# Interface edits in a minibinder against DNA-3-methyladenine glycosylase II

The target was an alphaproteobacterial DNA-3-methyladenine glycosylase II: MASDRLTSHPALLQALQCLDQQDGQLAAARAQFGNPPDRFEPAQFSSLVRIILGQQISRQVAVALWGRMSEQGLTDAQALAPLPYENLQSIGLSRRKAEYIIDLARAETNGELNLTELNKADSETFTTKLISYRGIGGWTVSNYRLFCLADFNAWPGNDLALMEAVKRLKHLDQRPSHTEMDRFADGWHPYRGAAALMLWHLYSCLVRDGTPTG

The starting design was a 72-residue minibinder: QITADQIFALAAAHDDANDDEDGDGDGNGFTDEEIDQRFVSLLRKKYPAIFSKMSPDDTWAYVDAVLEAWRQ

Folding the sequences together gives this model.
């Protein structure tokens, strides 16, 4: 499978080594299950589209839809901006995602969004600008920052897989609340994003290995 | 037998039905495994003649084969 390769990203490997010293339970998980898979992507408009496409649907379906868009050359802002929404719906996208993606492409082509320059901005400026677009919230921003900008301190706090991973890692009776997750993340600063990548990897391994859930 | 278009249509309808209530944003309200389990349930409900007696693994093998044949 294309995304099963363990990461070779030098800065992530460094961050994971630092995390091992900050949290012995994360260190034990990494020793047992290895490093997170290599999922890094270029910091460009098409990568943002791919992340939006993957919201709330199964990965196999998202990969297939991305393949359909790619084969039709409908992955950059110039190609997407002139389309009516129904063109993406006919490919198989939901109406809401067709609207999000085409509206975002129009903002990029008319200069209201300049993703190339935004990629260079600090995290707060980046986040504030992107969440102003319909269909983009904290999860999409954090995923772009982690996987496209290699920001290993970005924190995608409102994610149920992370909450389940922390429950299992810390042997808790219940999934942590959003506030409790932020407190755990404070302990992983300045490598909160690397912790998130390791926690997603942990969750995937525990489910795939058939390890009983608590 | 179902087509890739029927799989995409089911996923798209589910995606549209589920999102607008929260208003909270784009995060996963479910884990990846929960999303997969929900989609298997939708396939079983919509196409019971095909999926009602398949395991989840067999269901995804079938779906993957349909989606791979489309791409060829």

The site comprised target residues Q55–R68 and G92–K97, which faced the binder's helices, and patches around W139, L160 and Y203, which met its acidic loop. All structures were computed and the effect of each edit was inferred from them, so nothing was measured. Each candidate was compared with the best design so far, the reference, and its edits were kept only where stated.

## 1. D26Y

Binder loop residue D26 hydrogen-bonded to target G137 and T140. Our model estimated that D26Y left binding about unchanged. The tyrosine lost these bonds and only grazed target W139 and N158, so the contacts did not explain the tolerance.

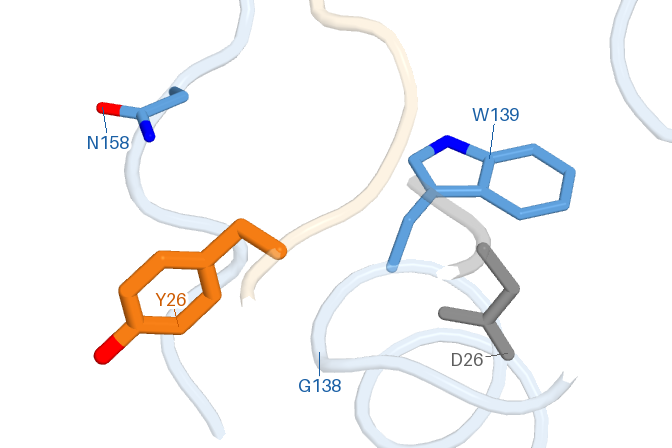
D26Y near target G138, W139 and N158, with the old side chain overlaid in gray, the new one in orange and the target in blue. Only one of the repeated predictions is pictured each time, with dashes for its possible hydrogen bonds; a bond that most other predictions lack is treated as absent in the text.

## 2. D16H, G29N and F39T

Binder D16 bonded to the backbone of target R95 and R96, G29 brushed target Q56 and L160, and F39 rested on target V61. Together, the edits were predicted to be highly detrimental to binding. The binder could not be placed reliably, leaving the cause unresolved.

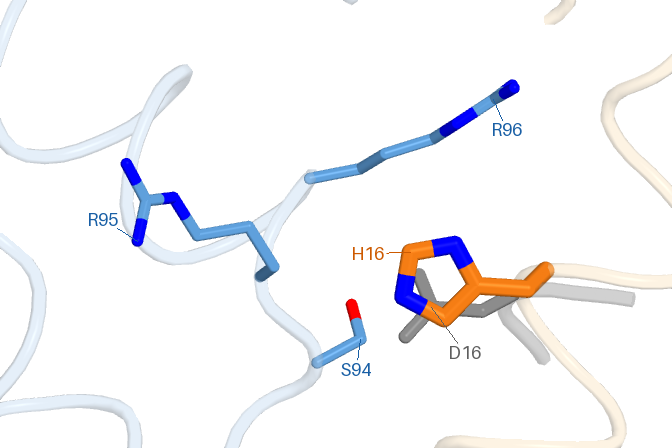
D16H with target S94, R95 and R96.

## 3. D15A

In binder helix 1, D15 hydrogen-bonded to target S94 and formed salt bridges with target R96 and K97. The D15A change decreased predicted affinity. Alanine made only glancing contacts, and the loss of charge pairing was the likely cost.

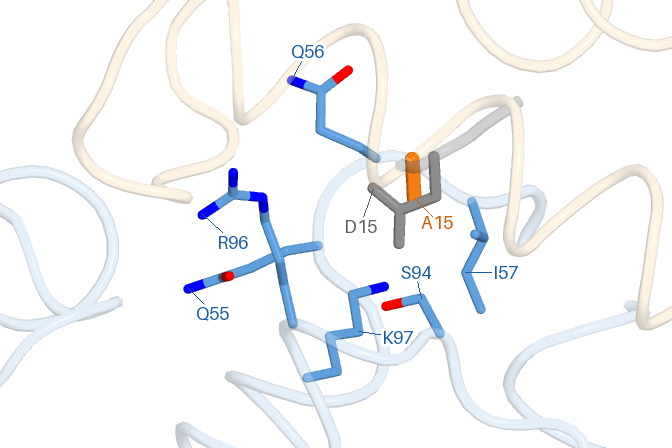
D15A with target S94, R96 and K97.

## 4. N28G and T59I

Binder loop residue N28 lay against target W139, while T59 in helix 4 had no stable contact. Our model estimated that the pair boosted binding, and this candidate became the reference. G28 formed a backbone-to-backbone hydrogen bond with target L160, perhaps allowed by glycine's flexibility. Binder I59 gained no contact, but neither edit was tested alone.

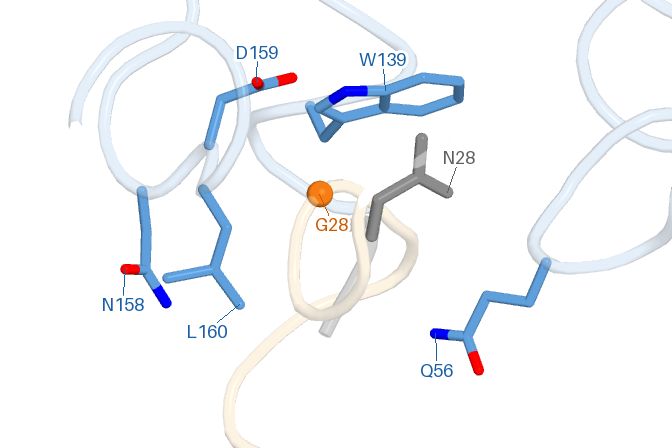
N28G with target W139 and L160.

## 5. D16Y, D26H and I35Y

Binder D16 bonded to the target backbone at R95 and R96, as D26 did at G137, W139 and T140; binder I35 lay against target Q56 and I57. The edits were predicted to be strongly detrimental. Y16 and H26 touched the target without those bonds, Y35 bonded to target Q56 but left I57, and binder G28 lost its bond. Any of these losses could have contributed.

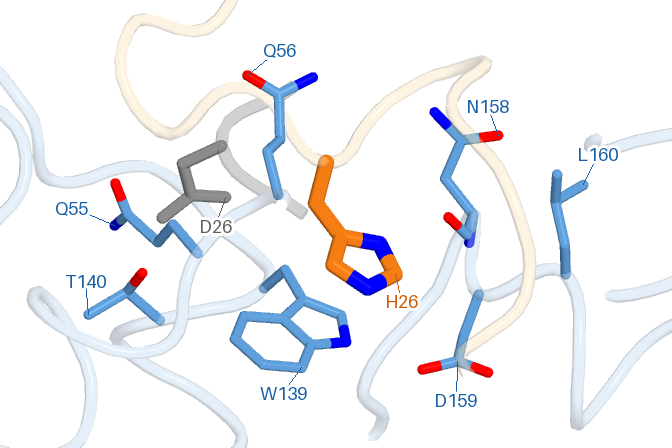
D26H with target W139, T140 and L160.

## 6. A12G

Binder A12 in helix 1 sat against target S94. The A12G change lowered predicted affinity. Glycine scarcely reached target G92 and S94, and removing the methyl group probably cost both packing and helix stability.

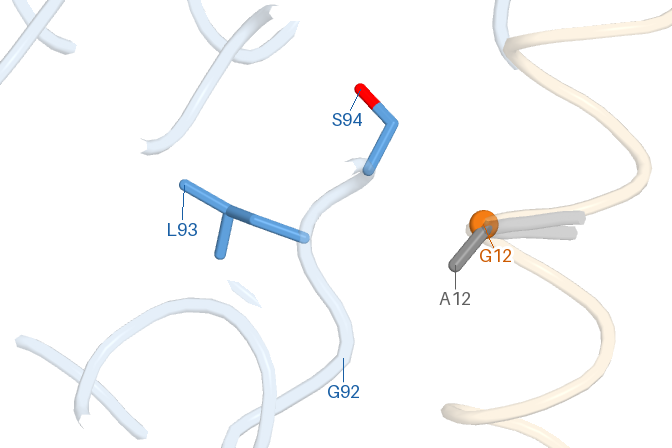
A12G with target G92, L93 and S94.

## 7. D15L, D26I and E33D

Binder D15 paired with target R96 and K97, D26 bonded around target T140, and E33 skimmed target Y203 and R208. Our model estimated that these edits diminished binding. D33 gained a hydrogen bond to target Y203, but L15 and I26 offered only packing, and binder G28 lost its bond. The polar losses probably outweighed the gain.

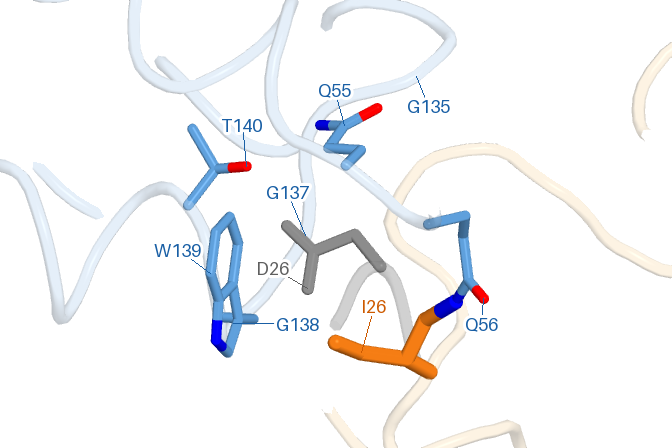
D26I with target G137, W139 and T140.

## 8. D64N

Binder D64 in helix 4 only brushed target Q60. Applied to the reference, D64N was predicted to be beneficial and was carried forward. Asparagine settled against Q60, suggesting that a neutral amide suited this uncharged neighbour better.

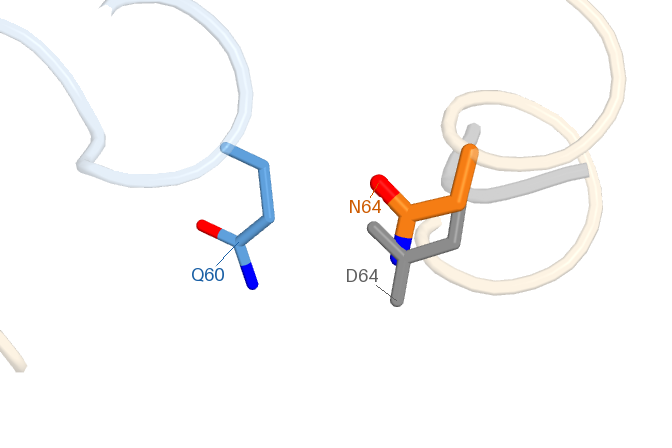
D64N with target Q60.

## 9. E21D and T31D

Binder E21 had no lasting contact, whereas T31 nestled against target L160, A161 and Y203. The double change decreased modelled affinity. D21 grazed target R134, and D31 bonded to Y203 but left L160 and A161, while binder G28 lost its bond. A carboxylate probably suited this nonpolar patch poorly, although T31D was not isolated.

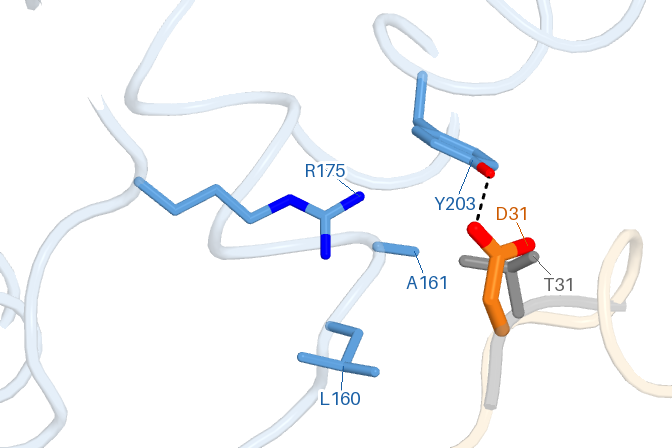
T31D with target L160, A161 and Y203.

## 10. A12Q and D16Q

Binder A12 and D16 both touched target S94, and D16 also bonded to the adjoining backbone. Our model estimated that the glutamines weakened binding. Q12 bonded to the backbone of target G92 and L93, but Q16 hardly reached target R96. Losses at position 16 may have outweighed the new bonds.

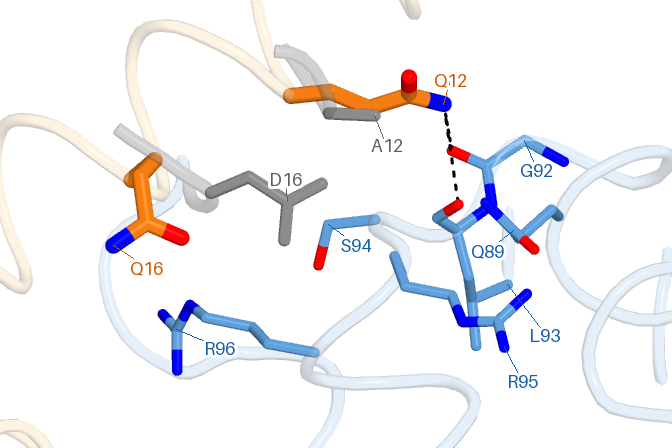
A12Q and D16Q with target G92–R96.

## 11. D15A

In the current reference, binder D15 still paired with target R96 and K97. Here D15A was predicted to be severely detrimental. Alanine lay against target Q56, and binder D16 shifted away from target R95, apparently without compensating for the missing salt bridges.

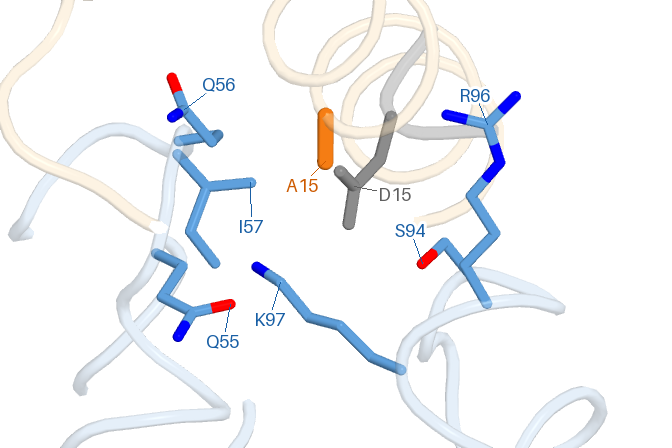
D15A with target Q56, R96 and K97.

## 12. D5W and D26Q

Binder D5 formed a salt bridge with target R68, and D26 bonded around target T140. The two changes sharply decreased predicted affinity. W5 merely grazed target S90, Q26 had no stable contact, and binder G28 lost its bond. Loosening helix 1 and the loop together was the likely cause.

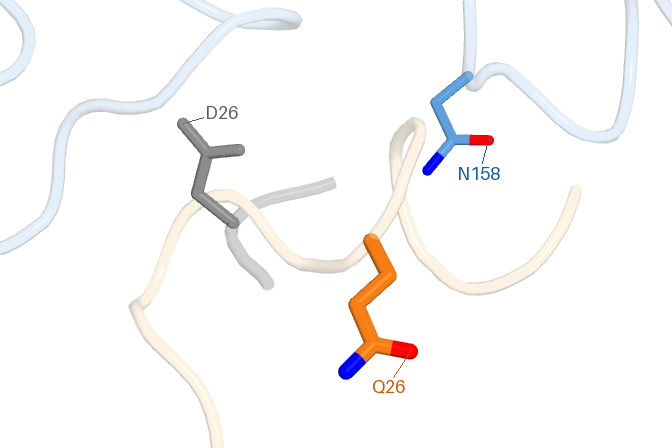
D26Q near target N158, with the old binder overlaid on the new pose.

## 13. Q37A

Binder Q37 in helix 2 made no consistent target contact. Our model estimated that Q37A did not appreciably change binding. Alanine made none either, as expected outside the interface.

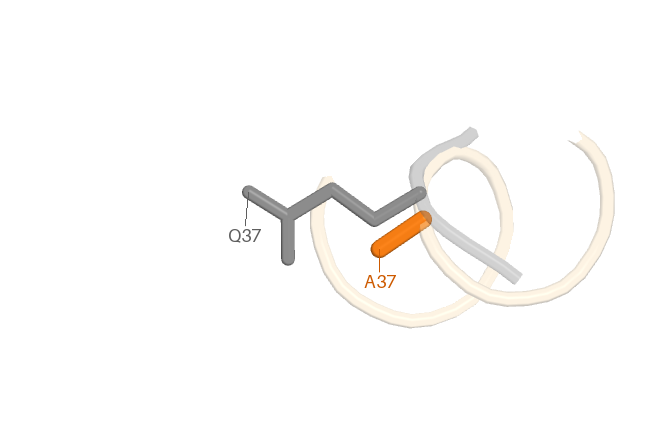
Q37A, with no target residue close enough to draw.

## 14. D26F

Binder D26 bonded to the backbone of target G137, W139 and T140. D26F was predicted to be detrimental. Phenylalanine only leaned on W139, while binder G28 lost its bond and T31 lost some packing. The similar D26Y may have been tolerated because that earlier loop had no G28 bond to lose.

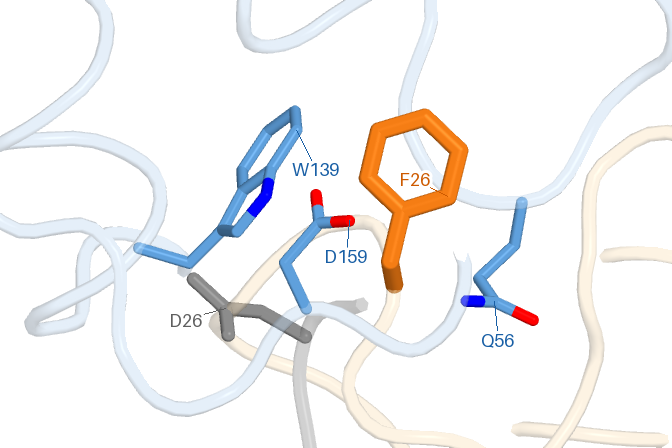
D26F with target Q56, W139 and D159.

## 15. D15A, N18L and D19A

In binder helix 1, D15 paired with target R96 and K97, N18 had no stable contact, and D19 touched R96. The combined change increased predicted affinity, and this candidate became the reference. A15 and L18 both rested on target Q56, A19 made only faint contacts, and binder D16 gained a salt bridge with R96. Since D15A alone had been unfavorable, its companions probably compensated through added packing and rearranged charge pairing.

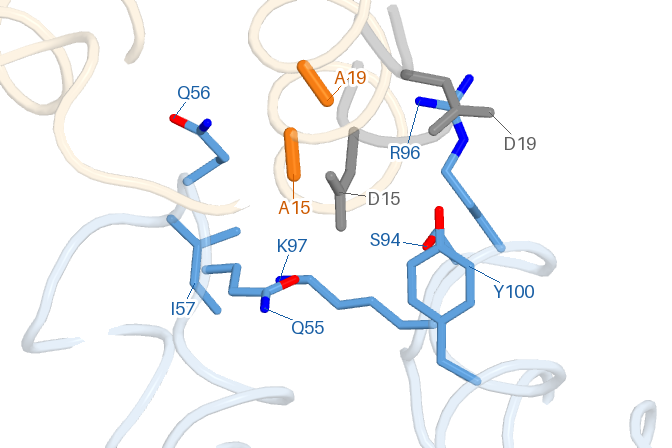
D15A and D19A with target Q56, R96 and K97.

## 16. L42A

Binder L42 in helix 2 had no persistent target contact. L42A was predicted to be roughly neutral. Alanine also stayed clear, suggesting that the interface did not need this side chain.

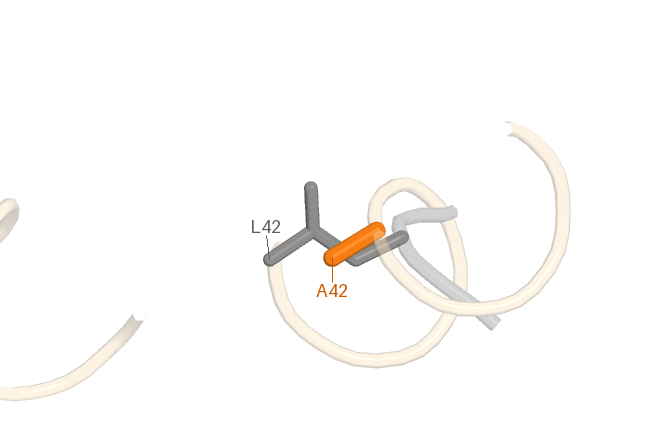
L42A, with no target residue within drawing range.

## 17. E33A

Binder E33 in helix 2 now hydrogen-bonded to target Y203 and lay against V207 and R208. The E33A change left predicted affinity about the same. Alanine only skimmed Y203 and V207, so those contacts apparently contributed little.

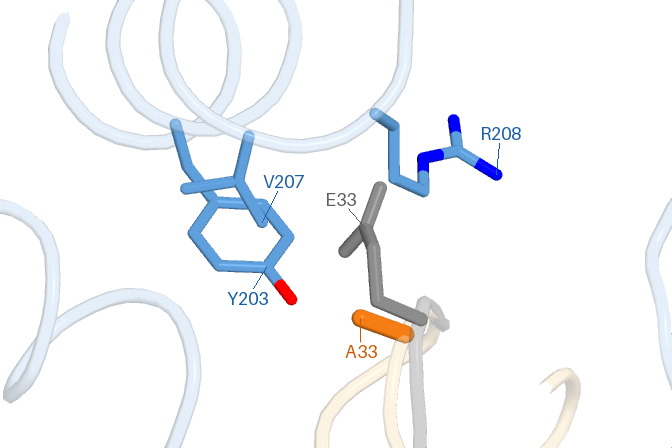
E33A with target Y203, V207 and R208.

## 18. I35Y

Binder I35 in helix 2 fitted against target Q56 and I57. Our model estimated that I35Y greatly diminished binding. Tyrosine hydrogen-bonded to Q56 but lost I57, and binder D16 lost its salt bridge. The bulky ring probably could not reproduce isoleucine's compact fit.

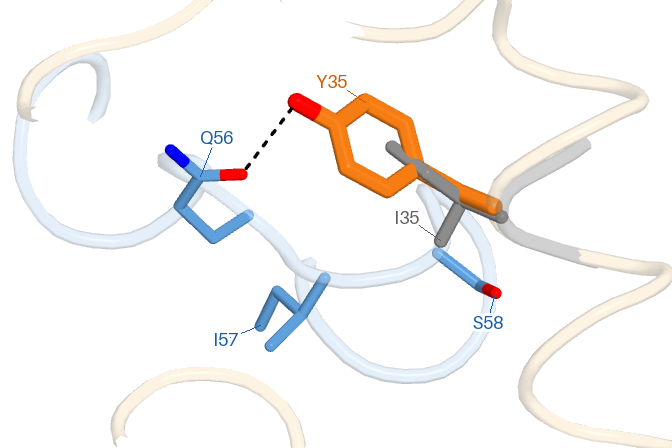
I35Y with target Q56, I57 and S58.

## The final design and what the target favored

Candidate 15 was best overall and was predicted to bind far better than the start. It carried D15A, N18L, D19A, N28G, T59I and D64N: QITADQIFALAAAHADALADEDGDGDGGGFTDEEIDQRFVSLLRKKYPAIFSKMSPDDIWAYVNAVLEAWRQ

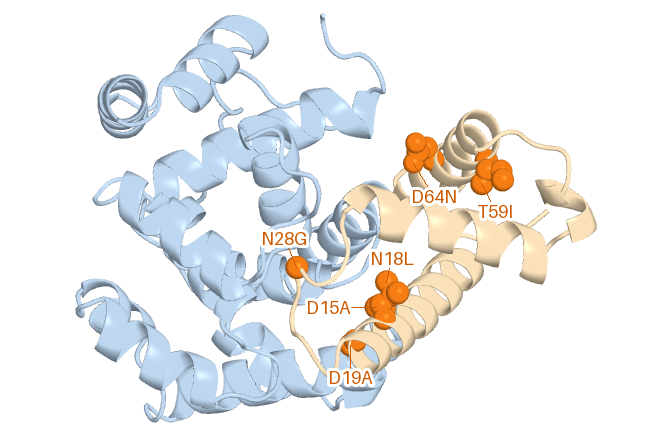
The final complex, with the target in pale blue, the binder in pale orange and the changed side chains as orange spheres.

In binder helix 1, the predictions favored an acidic partner for target R96, supplied first by D15 and finally by D16 and D20, joined by loop residue D24. Alanine was preferred to glycine at position 12, but was favored at 15 only alongside L18 and A19. Binder D5 paired with target R68, and F8 covered target V61, A64 and L65, although neither was tested alone.

In the binder loop, the favored combination was aspartate at 26 for the backbone around target T140, glycine at 28 beside target L160, and threonine at 31 against target L160, A161 and Y203. Elsewhere, the predictions preferred a compact hydrophobic residue at binder position 35 and a neutral amide at 64, while 33, 37 and 42 tolerated alanine. They disfavored tyrosine at 35, uncompensated removal of D15, and every candidate that replaced D16 or lost the bond between binder G28 and target L160.